Changing a minibinder against the RCK C-terminal domain of GSU1016

The target is the RCK C-terminal domain of GSU1016, an uncharacterized transporter from Geobacter sulfurreducens.

Target sequence: GKRLRLAGTASEALRSMTVRIAWPGAGRHTVAELARHEKWDVIFGRIRRGDSYLLTGPQVRFQPGDLVTAVGTETELRRVAAFLGE

Starting binder, 72 residues: SLSEEEIDRGIKALFRIYEDIMGRDPETGEPIEFEPDEEEFRRKVRGKKREISMVKDKSDEEVDELIEELLQ

Predicted complex (target, then binder):
């Protein structure tokens, strides 16, 4: 929420998470557009798509079945996972 | 109110985290071959003020410890 958070608390610590993209609409917008619209404060990394890898960039779109690593606080990562994955 | 120096330090620390964690297969965790691009990464993260602030004052050793924790 809006309350003061101390550096190094669990809510302030950086975490990493791999999200499996399950949302059927994931490809309708670029990753950047989704993050801006949803106000996600995470850093997306590498996408695994089938047997290939993609880095996230301005033109990249998720597809259902993708796996992506993200770094951010636990709260933000959970928001991303709830929206994009299962 | 981050200075340019603080932003630069934070982005460099985030880049190290990015290379070591996000240079791995998202499912298996095995390292993969890729060519890191710091300038592309810098453009990607320059607006990430919270993340920059969380790491800008960490020593190299503290960054290494964080990476180890994130890989668990």
């Amino acid at each position: 929420g809006k309350r003061l958070r101390l550096a190094g608390t669990a809510s302030e610590a950086l975490r990493s998470m791999t999200v499996r993209i399950a949302w059927p609409g994931a490809g309708r917008h670029t990753v950047a557009e989704l993050a801006r619209h949803e106000k996600w404060d995470v850093i997306f990394g590498r996408i695994r798509r089938g047997d290939s890898y993609l880095l996230t960039g301005p033109q990249v779109r998720f597809q259902p079945g993708d796996l992506v690593t993200a770094v951010g606080t636990e709260t933000e990562l959970r928001r991303v996972a709830a929206f994009l994955g299962e | 109110s981050l200075s340019e120096e603080e932003i630069d330090r934070g982005i460099k620390a985030l880049f190290r985290i990015y290379e070591d964690i996000m240079g791995r297969d998202p499912e298996t965790g095995e390292p993969i071959e890729f060519e890191p691009d710091e300038e592309e990464f810098r453009r990607k993260v320059r607006g990430k003020k919270r993340e920059i602030s969380m790491v800008k004052d960490k020593s190299d050793e503290e960054v290494d410890e964080l990476i180890e924790e994130l890989l668990q």

All structures and binding outcomes here are computational predictions, and none has been measured.

The first variant makes the change E51G in the starting binder, which is the reference until a variant improves on it. The binder's Glu51, in helix 3, lies against target Ile43 and the similarly charged Asp41. The result is a predicted loss. Gly51 only grazes Asp41, so relieving the charge repulsion apparently does not repay the lost packing, and glycine may also loosen the helix.

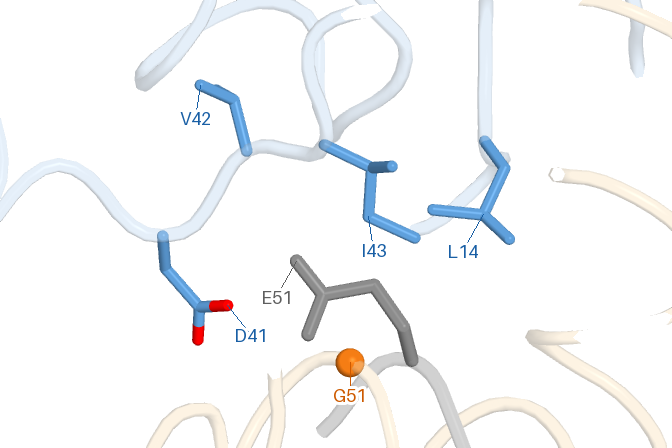
E51G beside target Asp41 and Ile43, with the old side chain gray, the new one orange and target residues blue. The close-ups each come from a single predicted structure, whose polar contacts are dashed; some don't hold up in repeat predictions, and the text doesn't count them.

E35K/E51Y replaces the same glutamate, along with binder Glu35, a loop residue with no lasting target contact. A predicted gain makes this the new reference. Lys35 stays unengaged, while Tyr51 rests against target Leu14, Asp41, Ile43, Gly72 and Thr73 and hydrogen-bonds to the backbones of Asp41 and Thr73. Binder Lys48 also gains a salt bridge to Asp41. The tyrosine probably helps by filling this site while removing the repulsion, though neither change is tested alone.

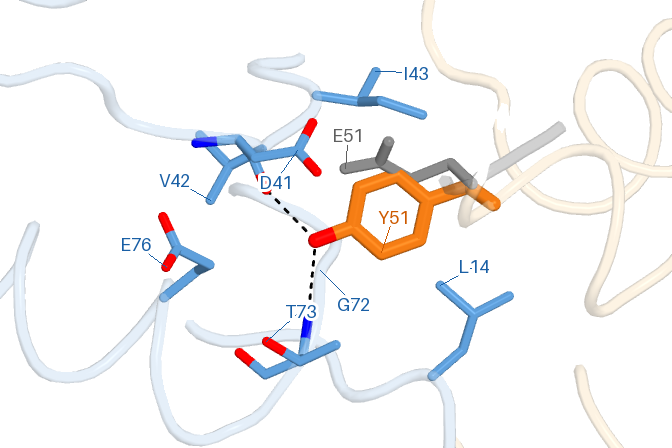
E51Y among target Leu14, Asp41, Ile43, Gly72 and Thr73.

I32Q/F41L alters binder Ile32, a loop residue lying on target Arg46 and Tyr53, and binder Phe41 in helix 2, which skims target Ile43. It brings a predicted loss and is dropped. Gln32 keeps only Tyr53, Leu41 brushes target Leu55, and binder Val45 leaves Ile43. Poorer nonpolar packing at either position could be responsible.

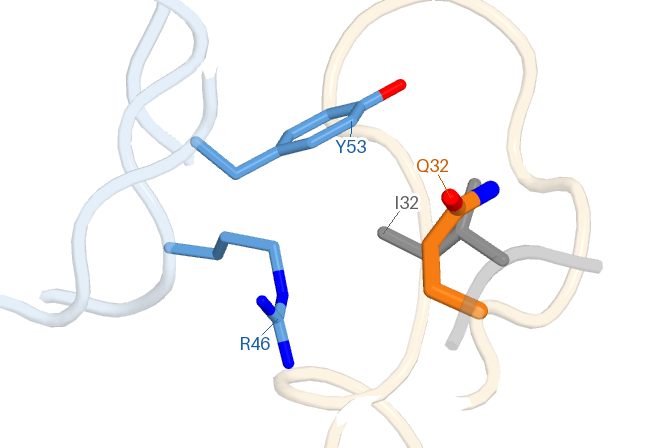
I32Q next to target Arg46 and Tyr53.

L14P puts proline into the binder's helix 1, where Leu14 has only marginal contact with target Ile43. The predicted loss is large, and the variant cannot be placed reliably on the target. Proline lacks the backbone amide hydrogen that a helix uses, so the damage is probably to the binder's own fold.

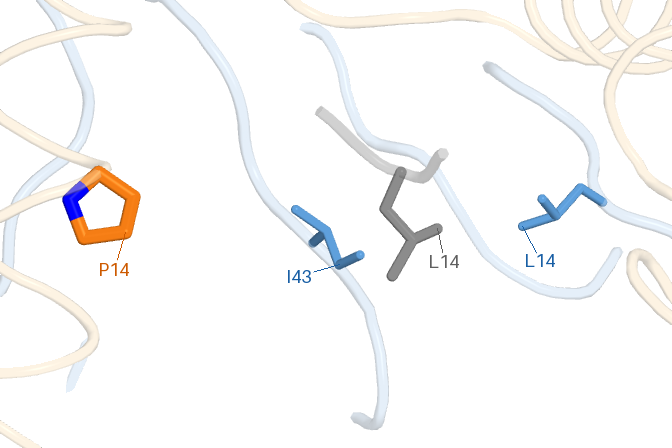
L14P laid onto the reference pose, near target Leu14 and Ile43.

F41I changes only binder Phe41, with its faint contact to target Ile43. Predicted binding is essentially unchanged, and the reference stays. Ile41 has no regular target partner, while helix 1 trades some contacts for others. Position 41 seems to contribute little directly to the interface.

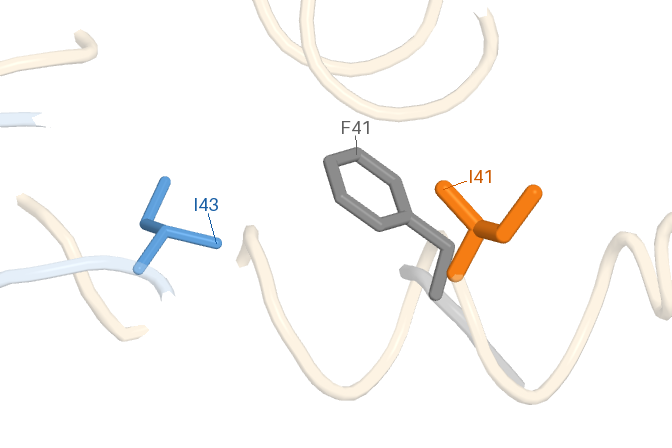
F41I shown with target Ile43.

R24V/Y51L replaces the binder's loop residue Arg24, whose backbone hydrogen-bonds to target Arg46, and its Tyr51, which spans target Asp41 and Thr73. The pair is set aside after a predicted loss. Val24 makes no stable contact. Leu51 touches target Asp41, Val42 and Ile43 without the tyrosine's hydrogen bonds, and binder Lys48 and Arg50 lose their salt bridges to Asp41. Hydrophobicity alone may be insufficient at 51, although Val24 could share the blame.

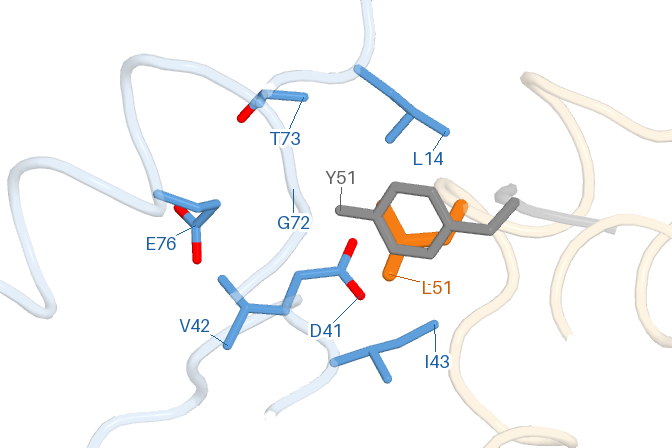
Y51L with target Asp41, Val42, Ile43 and Thr73.

In K44I/V55F, the binder's Lys44 in helix 2 starts out hydrogen-bonded to the backbone of target Phe44, and its Val55 in helix 3 just reaches target Leu14. The outcome is a predicted loss. Ile44 now meets target Leu55 and Gly57, and Phe55 leans on Leu14. The added packing may not offset losing the lysine's hydrogen bond and the bridge from binder Lys48 to target Asp41.

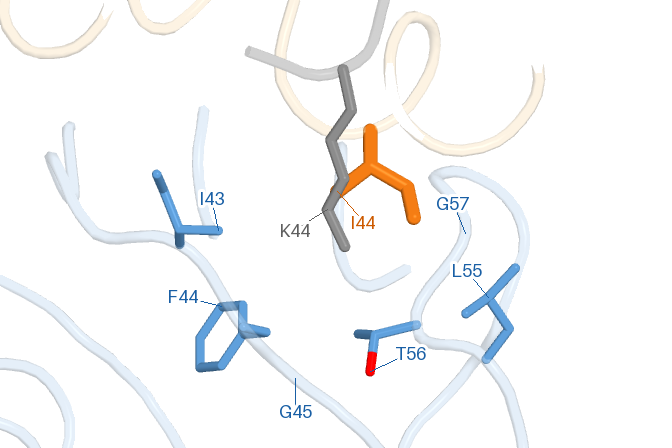
K44I near target Phe44, Leu55, Thr56 and Gly57.

K48W/R50N changes the binder's Lys48, in a loop, and Arg50, in helix 3. Both form salt bridges with target Asp41, and Lys48 also bonds to the backbone of target Val42. A predicted loss follows. Trp48 hydrogen-bonds to Asp41 and covers the target from there to Ile43, but Asn50 scarcely reaches target Glu12, and the binder shifts position. The positive charges likely help hold it in register.

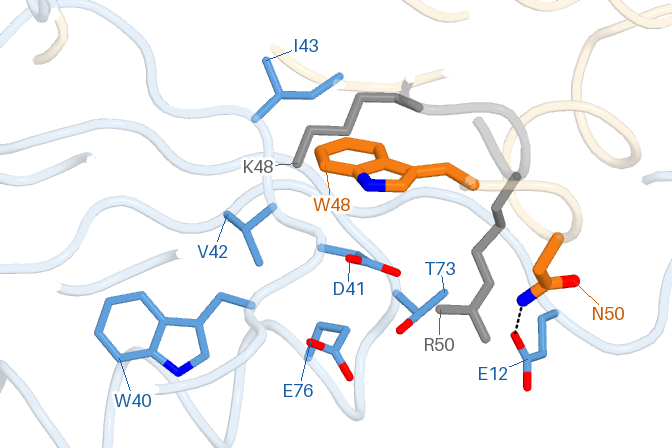
K48W/R50N around target Glu12, Asp41, Val42 and Ile43.

I21L/S53E alters binder Ile21 in helix 1, lightly touching target Ser16 and Thr69, and binder Ser53 in helix 3, which has no consistent target partner. This gives a predicted gain, and both changes join the reference. The backbone of Leu21 hydrogen-bonds to target Arg46, and binder Met22 and Pro26 close against that arginine. Leucine may let the helix settle more favorably. Glu53 remains off the interface, but an indirect contribution cannot be excluded.

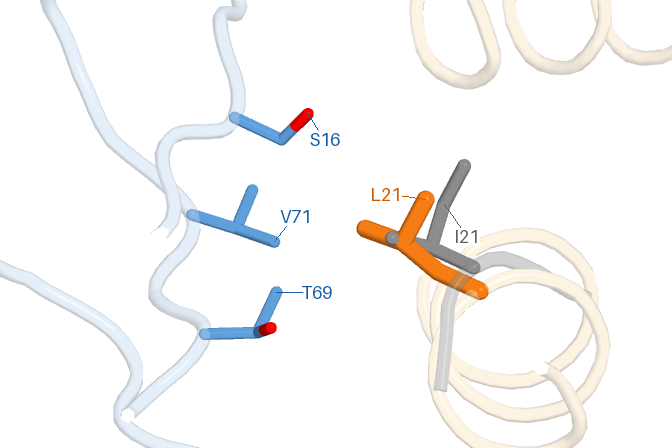
I21L beside target Ser16, Thr69 and Val71.

K48N/Y51F changes binder Lys48, bonded to target Asp41 and Val42, and binder Tyr51, bonded to the target backbone at Asp41 and Thr73. There is a large predicted loss, with no trustworthy bound arrangement to inspect. Phenylalanine keeps the ring without its hydroxyl, and asparagine is short and neutral, which suggests that the polar links around Asp41 matter. Their separate shares are unknown.

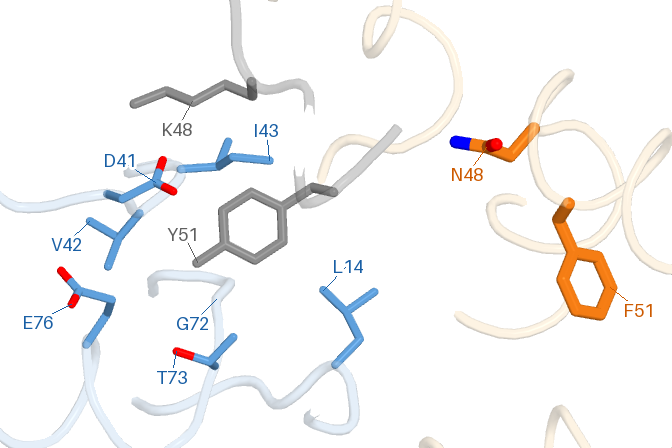
K48N/Y51F laid onto the reference pose, with target Asp41, Val42 and Thr73.

V45M lengthens the binder's helix 2 residue Val45, which sits against target Ile43. This change alone causes a large predicted loss. Met45 still touches Ile43, but the backbones of binder Leu21 and Arg24 lose their hydrogen bonds to target Arg46. A longer side chain in a snug spot may push other parts of the interface out of alignment.

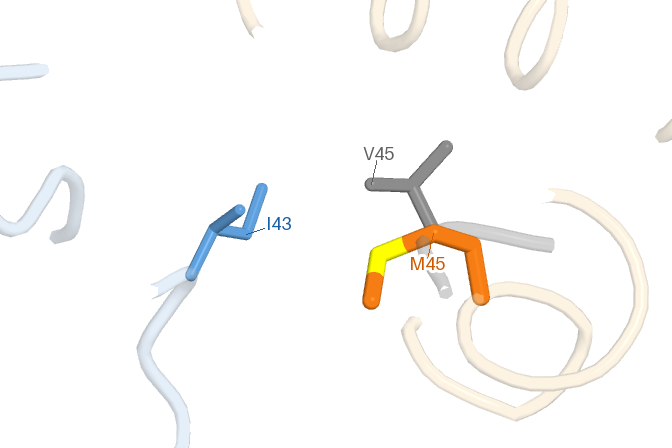
V45M against target Ile43.

L21T/E27W replaces binder Leu21, with its backbone bond to target Arg46, and the binder's loop residue Glu27, which pairs with target Arg48 and touches target Leu67. The variant shows a large predicted loss. Trp27 still contacts Arg48 and Leu67 but cannot form a salt bridge, while Thr21 loses the Arg46 bond and only grazes target Val71. Both the missing charge and threonine's poorer suitability for helices are plausible causes.

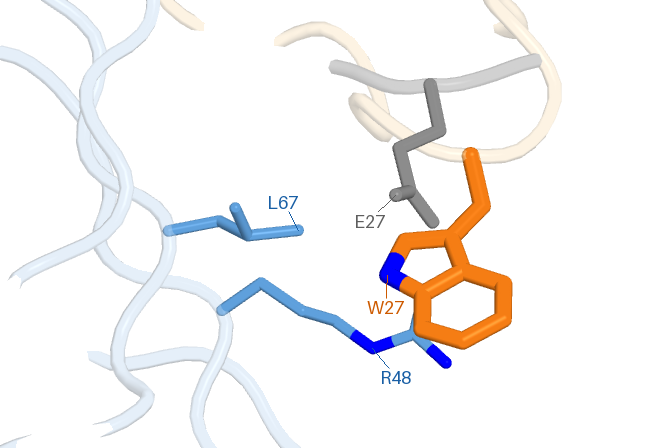
E27W beside target Arg48 and Leu67.

F34L changes a binder loop residue, Phe34, that lies across target Arg46, Tyr53, Leu54 and Leu55. It yields a predicted gain and is carried forward. Leu34 keeps all those partners, and binder Met22 and Pro36 now reach Leu55 too, although binder Leu70 loses its backbone bond to target Ser16. The smaller side chain may let its neighbors draw closer around Leu55.

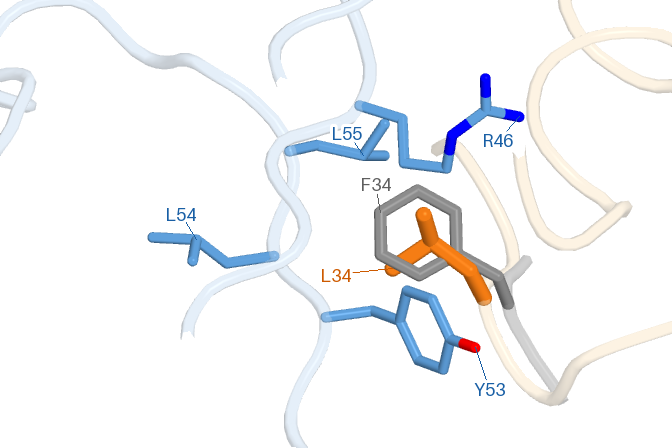
F34L with target Arg46, Tyr53, Leu54 and Leu55.

L34V/K44M shortens that leucine and replaces binder Lys44, which now hydrogen-bonds to target Phe44 and Thr56. A large predicted loss leaves the reference in place. Val34 retains only target Arg46, Met44 makes merely glancing contacts, and binder Leu21 and Arg24 lose their bonds to Arg46. Valine may be too short to span the patch, and methionine cannot supply lysine's hydrogen bonds, but the effects are not separated.

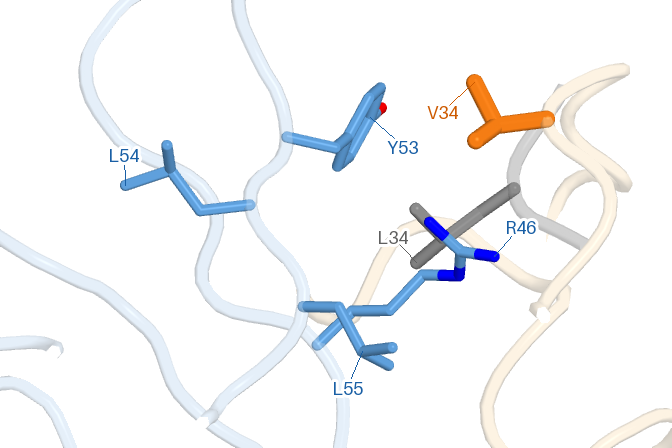
L34V with target Arg46, Tyr53, Leu54 and Leu55.

Y18R/M54L alters binder Tyr18 in helix 1, which covers target Ile43, Gly45 and Leu55, and binder Met54 in helix 3, which meets target Glu12 and Leu14. Here the predicted loss is large. Leu54 preserves the methionine's partners, whereas Arg18 contacts the target only loosely. Suspicion therefore falls on Arg18, which brings positive charge to a mostly nonpolar patch near target Arg46, though it is not tested alone.

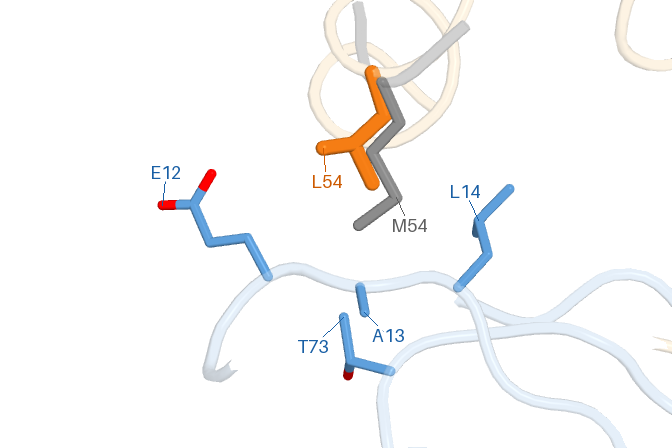
M54L near target Glu12, Ala13, Leu14 and Thr73.

P26F replaces the binder's loop residue Pro26, nestled among target Thr18, Arg46, Arg48 and Leu67. It produces a large predicted loss. Phe26 keeps Thr18 and Arg46 and adds target Thr69, but loses Arg48 and Leu67, and binder Asp25 and Glu27 also give up packing. Proline's compact, rigid ring probably shapes this loop to the surface.

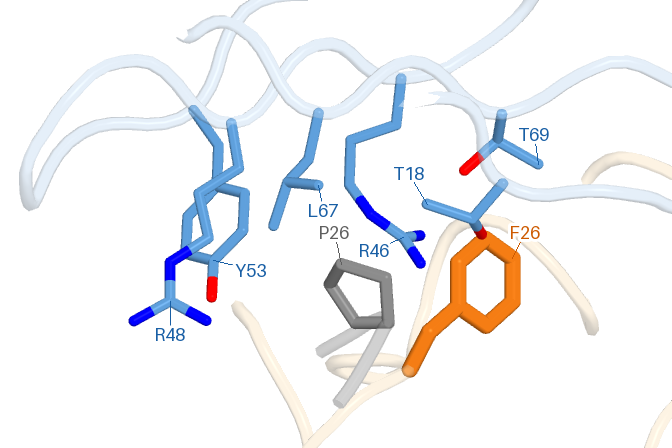
P26F among target Thr18, Arg46, Arg48, Leu67 and Thr69.

D25L changes the neighboring binder Asp25, which has a salt bridge to target Arg48 and a hydrogen bond to target Tyr53. The prediction is about level, so Asp25 is retained. Leu25 rests on Tyr53 without either polar link, binder Pro26 sheds contacts, and the backbone of binder Met22 gains a bond to target Arg46. The contacts do not clearly explain why this costs so little.

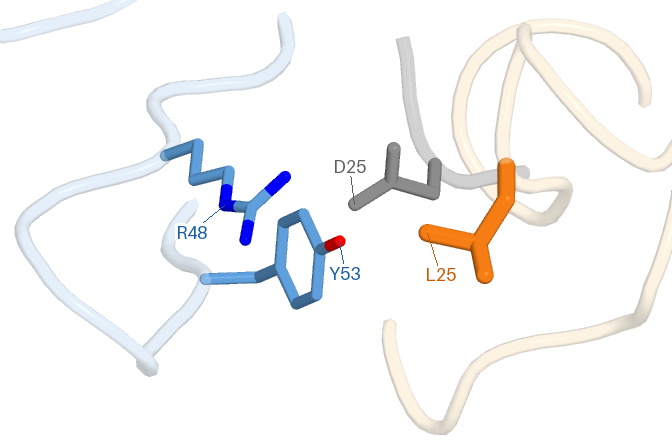
D25L beside target Arg48 and Tyr53.

Y18A/L21G trims the binder's helix 1 at Tyr18, over target Ile43, Gly45 and Leu55, and at Leu21, whose backbone bonds to target Arg46. The result is a large predicted loss. Both small residues only brush the target, the binder moves, and its Met22 loses Arg46 and Leu55. Reduced packing and a more flexible helix could each contribute.

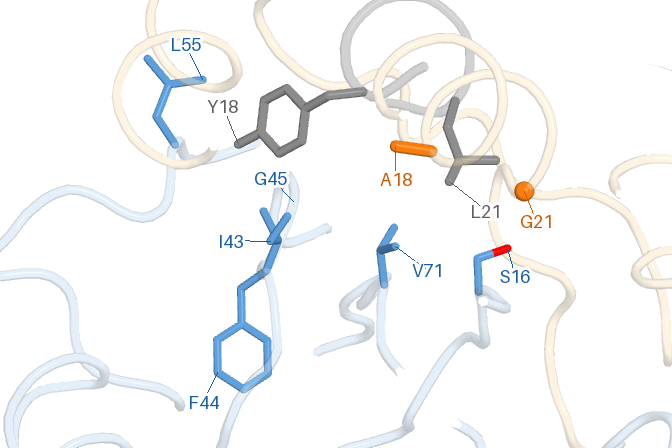
Y18A/L21G with target Ser16, Ile43, Gly45, Leu55 and Val71.

The best design overall carries I21L/F34L/E35K/E51Y/S53E. It shows a large predicted gain over the start, and its interface is modelled with confidence.

Final binder: SLSEEEIDRGIKALFRIYEDLMGRDPETGEPIELKPDEEEFRRKVRGKKRYIEMVKDKSDEEVDELIEELLQ

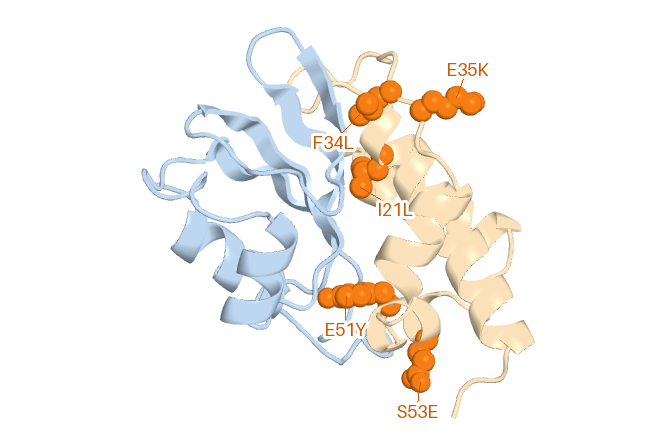
The whole final complex, with the target pale blue, the binder pale orange and side chains that differ from the start as orange spheres.

The predictions favor a binder that combines closely fitted packing with hydrogen bonds to the target's backbone. Around target Asp41, they favor tyrosine at binder position 51 and positive side chains at 48 and 50. Nearby, binder Lys44 supplies hydrogen bonds to target Phe44 and Thr56. Support for these choices comes mostly from paired changes.

Across target Ile43, Gly45 and Leu55, the favored binder offers Tyr18, Met22, Leu34 and Val45. Size appears to matter, since in single changes leucine beats phenylalanine at 34 and valine beats methionine at 45. The preferred arrangement also has backbone bonds from binder Leu21 and Arg24 to target Arg46, followed by a loop with Pro26 and an acidic residue at 27 facing target Arg48. Binder positions 25 and 41 look more forgiving, accepting leucine and isoleucine respectively.

The predictions argue against proline or glycine at the helical positions tried, extra bulk at binder positions 26 and 45, and trading the polar groups at 44, 48 and 51 for nonpolar contact alone.